Side-chain swaps in a minibinder against KdsC

The target is the bacterial 3-deoxy-D-manno-octulosonate 8-phosphate phosphatase KdsC: MNYKTKLSSIKLFAFDYDGVFTNGTVYLMPDGSMARTASARDGFAVQWAVKQGLELAVITGGKEEPVRWRMEGLGVKEVHLGASDKLAAVRALAERKRLSLEEIAYMGDDLNDLKALQAVGLSACPFDAVAEVRDVVDWVVPEGGGQGCVRNMIEQAMKLRGLWTSEEGHRW

The starting binder has 63 residues: MKEYKVVNLKEFLESIKNGLKVSAVRDPSGEIKPMTNEEAIALLEKAISDGDTETEVYVPIKN

This is the structural model for those sequences.
């Protein structure tokens, strides 16, 4: 079954943050603070998807508040920081939303995502994910982390549902 | 609570020109390269001149 057939059945789209929404570039400042990169294309897609009723979630082992700040600002209600066990986090989310794992997509890029990727109905990774992840996912997305891989999944999911092109989307 | 500003590369460059200090960059491979603000400005000017309009940067706002 190809990834597009699986996409049509997905009710919740969950993403790791680092290496998925980011390309890994960090600007370091003398006071110890860090500025991280992001993709404007991903930001638009997330905001549009939320407005059109897609259920999105971010699950990250990271604890930094800029993740929550950005994702909530885009309208994502399910932002889970400090999730050291990604599979447990996905299972808890599925239970709370009354979804089977077969109805969940997960995108991750590194070894700590493997168990979650192998449990969900649709697994995906950015093109530059580690080899162990690329070898097990249903869908290796052509874009790299922070380079629009999130938008690619969202855009295709929304196109399959007839939601991507609407007059309201062009006014945000 | 820490506040952040999401900026494009032009806005980030302007912040650096206006006093935001950068001491290093970690690239996607994980390599850390120390740099001055002048070097950071040159790097960002190059990326902008190469047509990068998509990259955003989360910049802490000082409270």
């Amino acid at each position: 079954m190809n990834y597009k057939t699986k996409l049509s059945s997905i009710k919740l789209f969950a993403f790791d943050y680092d290496g998925v929404f980011t390309n890994g570039t960090v600007y370091l400042m003398p006071d110890g603070s860090m500025a991280r990169t992001a993709s404007a294309r991903d930001g638009f897609a997330v905001q549009w998807a939320v407005k059109q009723g897609l259920e999105l979630a971010v699950i990250t082992g990271g604890k930094e508040e800029p993740v929550r700040w950005r994702m909530e600002g885009l309208g994502v209600k399910e932002v889970h920081l400090g999730a050291s066990d990604k599979l447990a986090a996905v299972r808890a989310l599925a239970e709370r939303k009354r979804l089977s794992l077969e109805e969940i997509a997960y995108m991750g890029d590194d070894l700590n995502d493997l168990k979650a990727l192998q449990a969900v109905g649709l697994s995906a990774c950015p093109f530059d994910a580690v080899a162990e992840v690329r070898d097990v996912v249903d869908w290796v997305v052509p874009e790299g982390g922070g380079q629009g891989c999130v938008r690619n999944m969202i855009e295709q999911a929304m196109k399959l549902r007839g939601l991507w092109t609407s007059e309201e989307g062009h006014r945000w | 609570m820490k506040e952040y500003k999401v900026v494009n590369l032009k806005e980030f460059l302007e912040s650096i020109k206006n006093g935001l200090k950068v001491s290093a960059v970690r690239d996607p491979s994980g390599e850390i390269k120390p740099m001055t603000n002048e070097e950071a400005i040159a790097l960002l000017e190059k990326a902008i001149s190469d047509g990068d309009t998509e990259t955003e940067v989360y910049v802490p706002i000082k409270n």

Binder strands 2 and 4 pair with the target's backbone along Val26 to Leu28 and Arg36 to Ala40, while strand 1 lies against a target helix bearing Pro66, Trp69 and Arg70. All structures and outcomes here are computed, with nothing measured in a lab. Each mutant carries swaps in the binder and is compared with the reference, the best design so far.

1. E54D shortens a loop glutamate that touches target Arg41 and bonds to the Ala40 backbone. True or false: this mutant is predicted to outperform the starting binder? True, by a wide margin, and it becomes the reference. Asp54 adds hydrogen bonds to target Ser39 and the backbone of Ala40 and Arg41, plus a salt bridge with Arg41. The shorter side chain probably places its carboxylate well to cap the start of that helix.

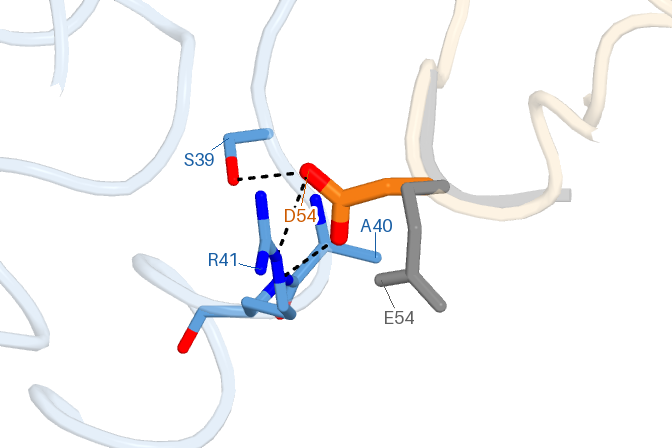
E54D beside target Ser39, Ala40 and Arg41, with the old side chain gray, the new one orange and target residues blue. Only one of the repeated predictions is pictured each time, with dashes for its possible hydrogen bonds; some don't hold up in repeat predictions, and the text doesn't count them.

2. D54A removes that carboxylate from target Ser39, Ala40 and Arg41. Does the mutant have less predicted affinity than the reference? Yes, it has less. Ala54 keeps the backbone bond to target Ala40 and still touches Arg41, so the missing polar side-chain contacts are the likely cost.

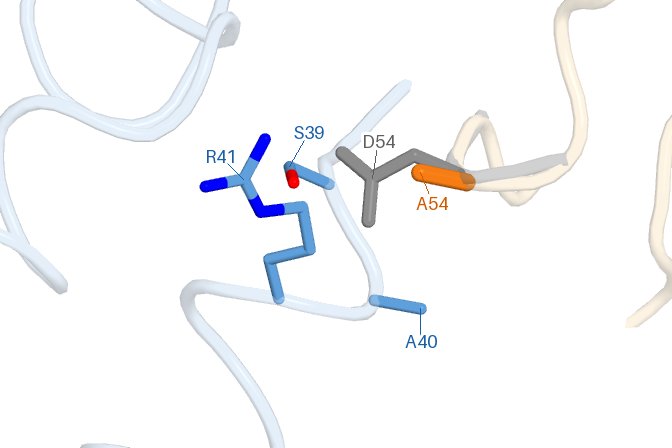
D54A beside target Ser39, Ala40 and Arg41.

3. L20P replaces a loop leucine resting on target Met29. What is it likely to do to binding? Likely diminish it. Pro20 hardly reaches Met29, and binder Lys21 leaves target Pro30. Despite some new packing elsewhere, proline may be too short or too rigid here.

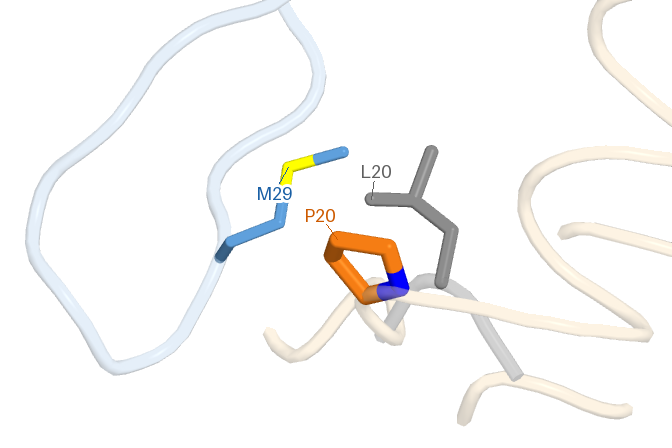
L20P near target Met29, with the old binder laid onto the new pose.

4. L20V trims the same leucine, while R26S replaces a strand 2 arginine lying on target Val26, near the like-charged Arg36. What would you expect for binding strength? Probably a decrease. Val20 only grazes target Met29. Ser26 keeps the strand pairing and bonds to the target's Gly24 backbone, but stops packing against Val26. Either loss of packing could be responsible.

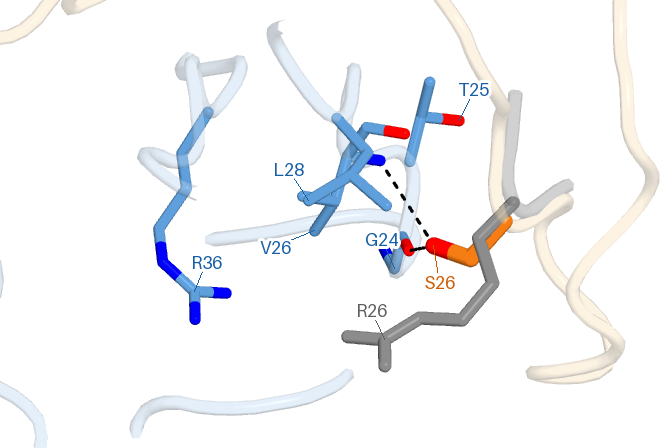
R26S among target Gly24, Thr25, Val26, Leu28 and Arg36.

5. K21W and P28S change loop residues that touch target Pro30 and Asn23, respectively. Does predicted binding match, exceed or fall short of the reference? It falls short. Trp21 still meets target Pro30, while Ser28 only brushes Asn23 and Gly24. Losing proline's contact or stiffness may matter, but the swaps cannot be separated.

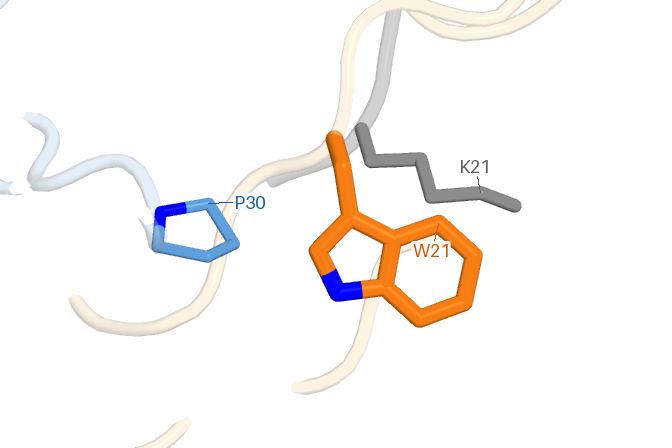
K21W beside target Pro30.

6. E56Y and Y58V alter strand 4, where Glu56 touches target Ala40, and Tyr58 lies against target Ala38, Trp69 and Arg70, hydrogen bonding to the last. True or false: the mutant is expected to outperform the reference? False, it is predicted to bind far more weakly. Tyr56 preserves the glutamate's contacts, but Val58 keeps only its backbone bond to target Arg36. Valine may be too small to fill the space beside the helix.

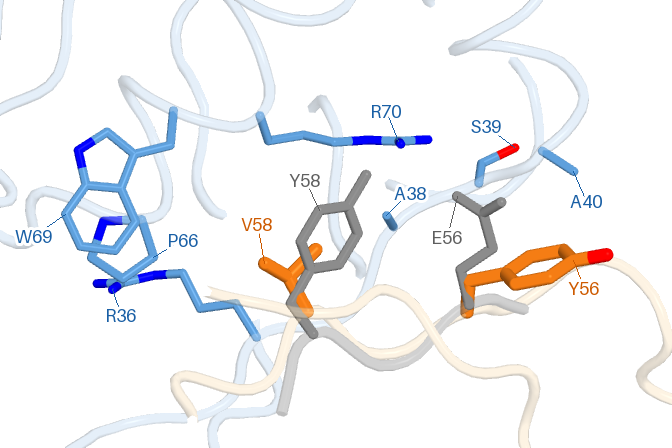
Y58V and E56Y with target Arg36, Ala38, Ala40, Trp69 and Arg70.

7. Y4L replaces a strand 1 tyrosine sitting on target Pro66 and Trp69. Does this mutant retain less predicted affinity? No, about the same, and the reference stays. Leu4 covers both residues and also reaches target Arg70, suggesting that a sizeable hydrophobic side chain can stand in for the ring.

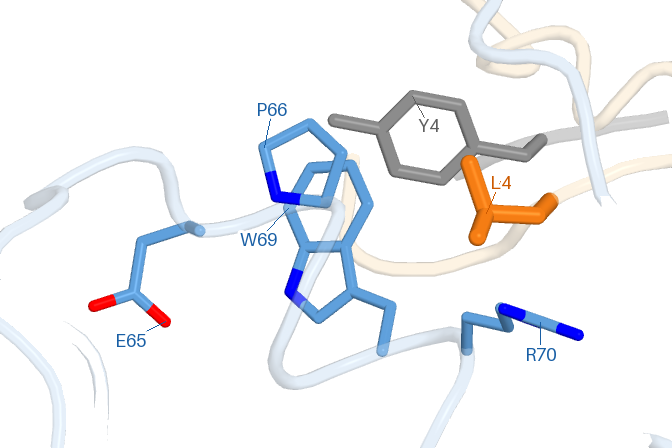
Y4L against target Glu65, Pro66, Trp69 and Arg70.

8. R26H changes the arginine paired with target Val26, and D54L changes the aspartate bonded to target Ser39 through Arg41. What is the likely effect on binding? A large predicted loss. His26 barely reaches target Asn23 through Thr25, and the bonding along strand 2 shifts. Leu54 keeps the backbone bond to target Ala40 but has no polar group to cap the helix. Both swaps may contribute.

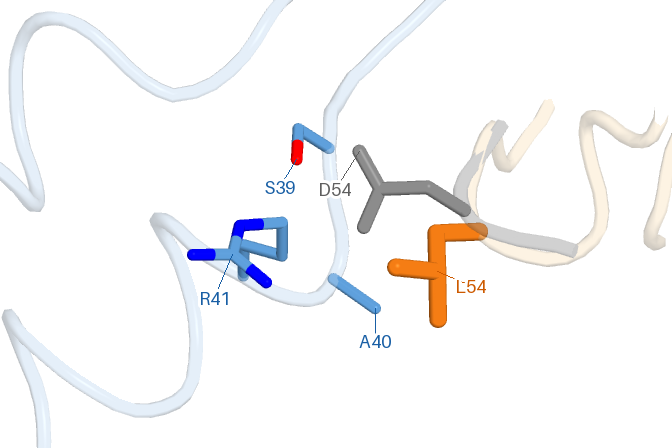
D54L beside target Ser39, Ala40 and Arg41.

9. Y4V shrinks the tyrosine on target Pro66 and Trp69, while D54E lengthens the aspartate at target Ser39 through Arg41. How would you expect binding to respond? It probably weakens greatly. Val4 keeps the tyrosine's partners. Glu54 still forms a salt bridge with target Arg41 but loses the capping hydrogen bonds, which suggests that charge alone is insufficient, although Val4 may share the blame.

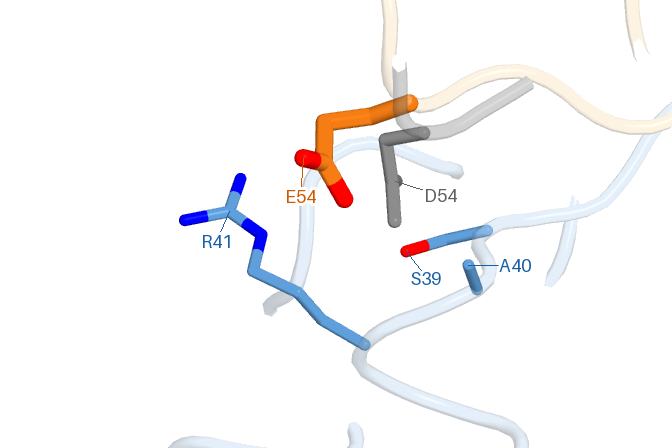
D54E beside target Ser39, Ala40 and Arg41.

10. E56I and Y58I replace the glutamate on target Ala40 and the tyrosine on target Ala38, Trp69 and Arg70. Does modelled binding match, exceed or fall short of the reference? It exceeds it, and both swaps carry forward. Ile56 covers target Ala38 and Ala40, while Ile58 holds Trp69 and Arg70, with backbone pairing intact. Isoleucine favors strands and plausibly suits these nonpolar contacts, though neither swap can be credited alone.

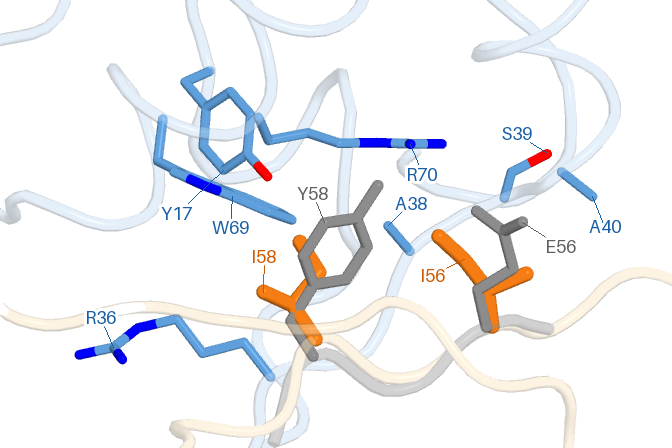
Y58I and E56I with target Arg36, Ala38, Ala40, Trp69 and Arg70.

11. M35W enlarges a loop methionine touching target Tyr27, and I58V trims the isoleucine on target Trp69 and Arg70. True or false: this mutant is predicted to bind better than the reference? False, it fares far worse. Trp35 finds no stable partner, while Val58 keeps the isoleucine's partners. The lost Tyr27 contact or looser packing by valine may matter, but the contacts do not explain so large a drop.

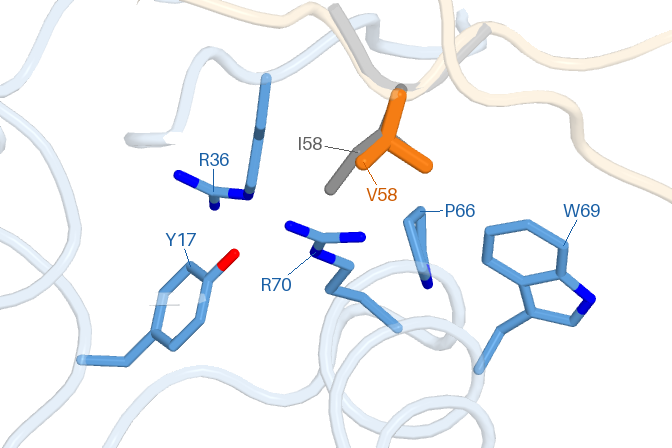
I58V among target Tyr17, Arg36, Pro66, Trp69 and Arg70.

12. T55Q replaces a strand 4 threonine lying against target Thr37. Does the mutant retain less predicted affinity? Yes, it retains less. Gln55 still touches Thr37, so the contacts offer no explanation. Threonine's branched side chain may support the strand better.

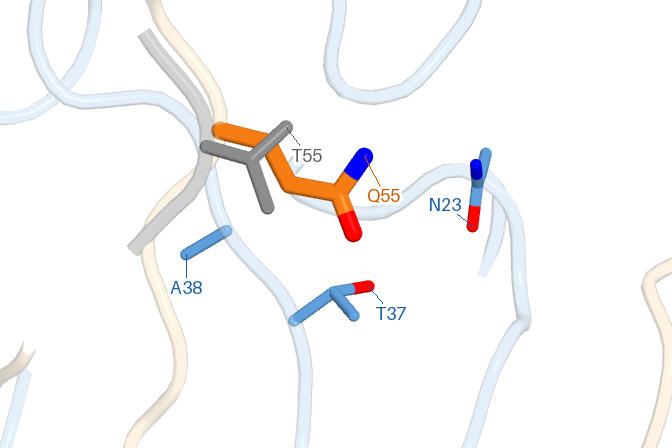
T55Q near target Asn23, Thr37 and Ala38.

13. M1A changes the first residue, which grazes target Glu65, and I56Y changes the isoleucine over target Ala38 and Ala40. What are they likely to do to binding? Likely little or nothing, and neither is kept. Ala1 has no steady contact, while Tyr56 retains the backbone bond to target Ala38 and the packing on Ala40. Position 56 seems to tolerate a ring, which points to Val58 as the problem in mutant 6.

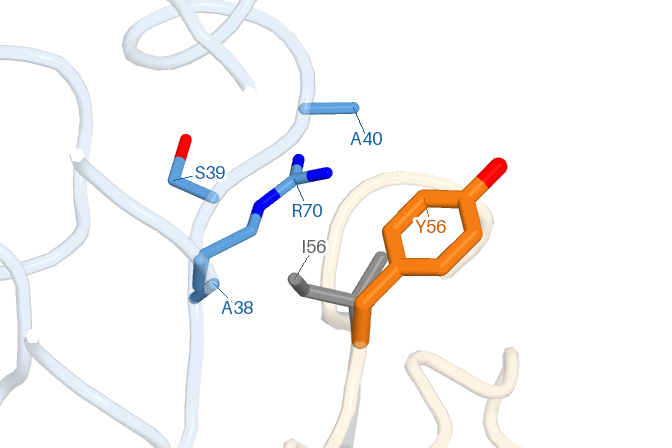
I56Y with target Ala38, Ser39, Ala40 and Arg70.

14. K2I replaces a loop lysine that scarcely meets target Glu65, and V25F enlarges a strand 2 valine on target Tyr27. What change in binding would you expect, if any? Probably a gain, and this mutant becomes the reference. Phe25 spans target Thr25 and Tyr27, whereas Ile2 makes no lasting contact. The ring's broader packing is a plausible cause, although it is not tested alone.

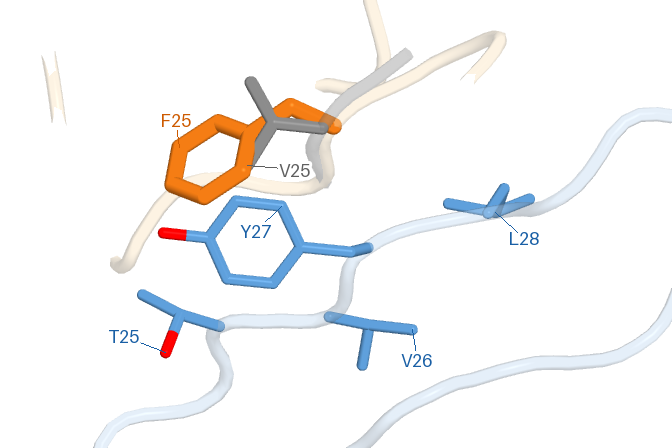
V25F against target Thr25, Val26, Tyr27 and Leu28.

15. D54E lengthens the aspartate at target Ser39 through Arg41, and I56F replaces the isoleucine on target Ala38 and Ala40. Does predicted binding match, exceed or fall short of the reference? It falls far short. Phe56 keeps those contacts and adds target Arg70, but Glu54 retains only its backbone bond to Ala40. As in mutant 9, the lost helix cap is the likelier cause.

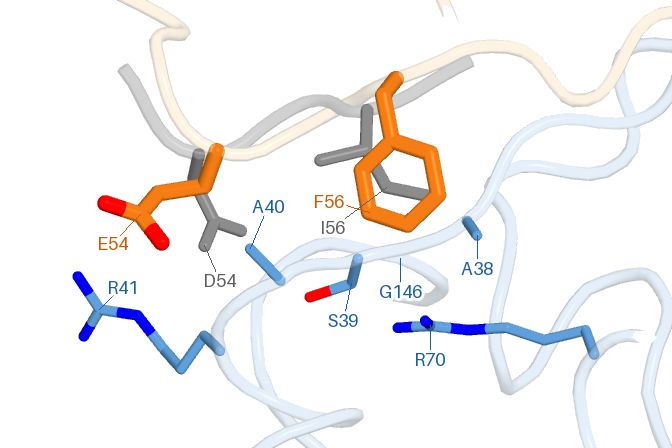
I56F and D54E with target Ala38, Ser39, Ala40, Arg41 and Arg70.

16. R26Q removes the charge from an arginine that now bonds to the backbone of target Gly24 and Val26 and rests on Val26. True or false: the mutant is expected to outperform the reference? False, they roughly tie, and arginine stays. Gln26 makes the same contacts, so reach and hydrogen bonding appear to matter more than charge.

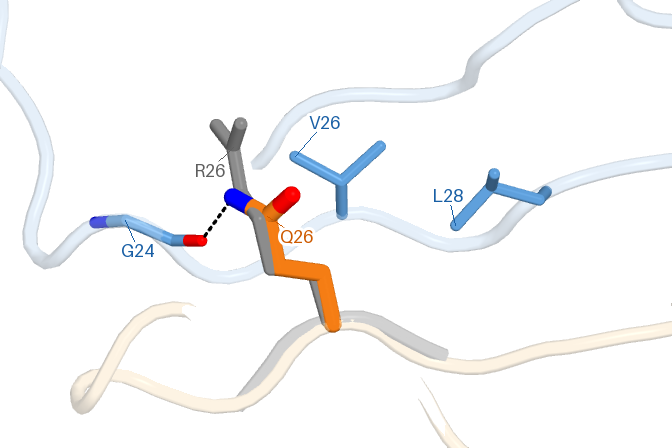
R26Q beside target Gly24, Val26 and Leu28.

17. L43V shortens a helix 2 leucine touching target Tyr27. Does the mutant retain less predicted affinity? No, about the same, and the reference is unchanged. Val43 only skims Tyr27, while binder Asp54 regains a salt bridge with target Arg41. The leucine's contact seems to contribute little.

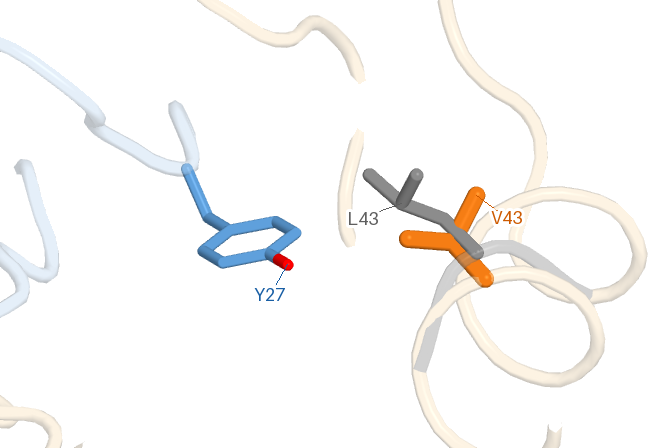
L43V near target Tyr27.

The best design overall is mutant 14, which carries K2I, V25F, E54D, E56I and Y58I and is predicted to bind far better than the start: MIEYKVVNLKEFLESIKNGLKVSAFRDPSGEIKPMTNEEAIALLEKAISDGDTDTIVIVPIKN

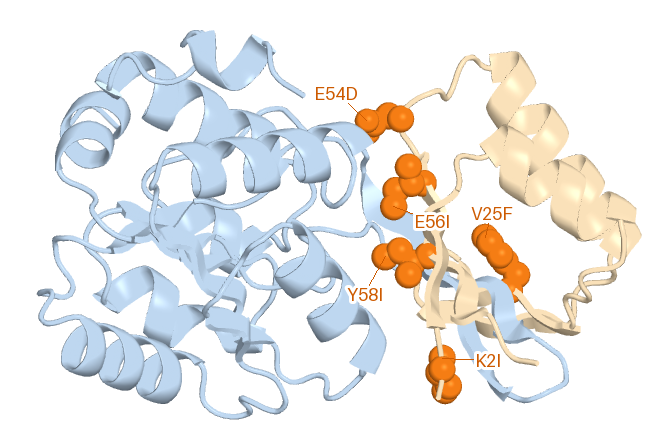
The final complex, with the target pale blue, the binder pale orange and side chains that differ from the start as orange spheres.

Against KdsC, the predictions favor a binder that pairs strands 2 and 4 with the target's backbone and places aspartate at position 54, where it can hydrogen bond to target Ser39 and the backbone of Ala40 and Arg41. They also favor isoleucines at binder positions 56 and 58, covering target Ala38, Ala40, Trp69 and Arg70, and phenylalanine at 25, over target Thr25 and Tyr27, though these preferences come from paired swaps. Binder Leu20 and Thr55 are worth keeping, while leucine at 4, glutamine at 26 and valine at 43 are tolerated.

The predictions disfavor alanine, leucine or even glutamate at binder position 54, proline at 20 and glutamine at 55. Valine at 20 or 58, serine or histidine at 26, serine at 28 and tryptophan at 21 or 35 also look best avoided, with less certainty because each appears only alongside another swap.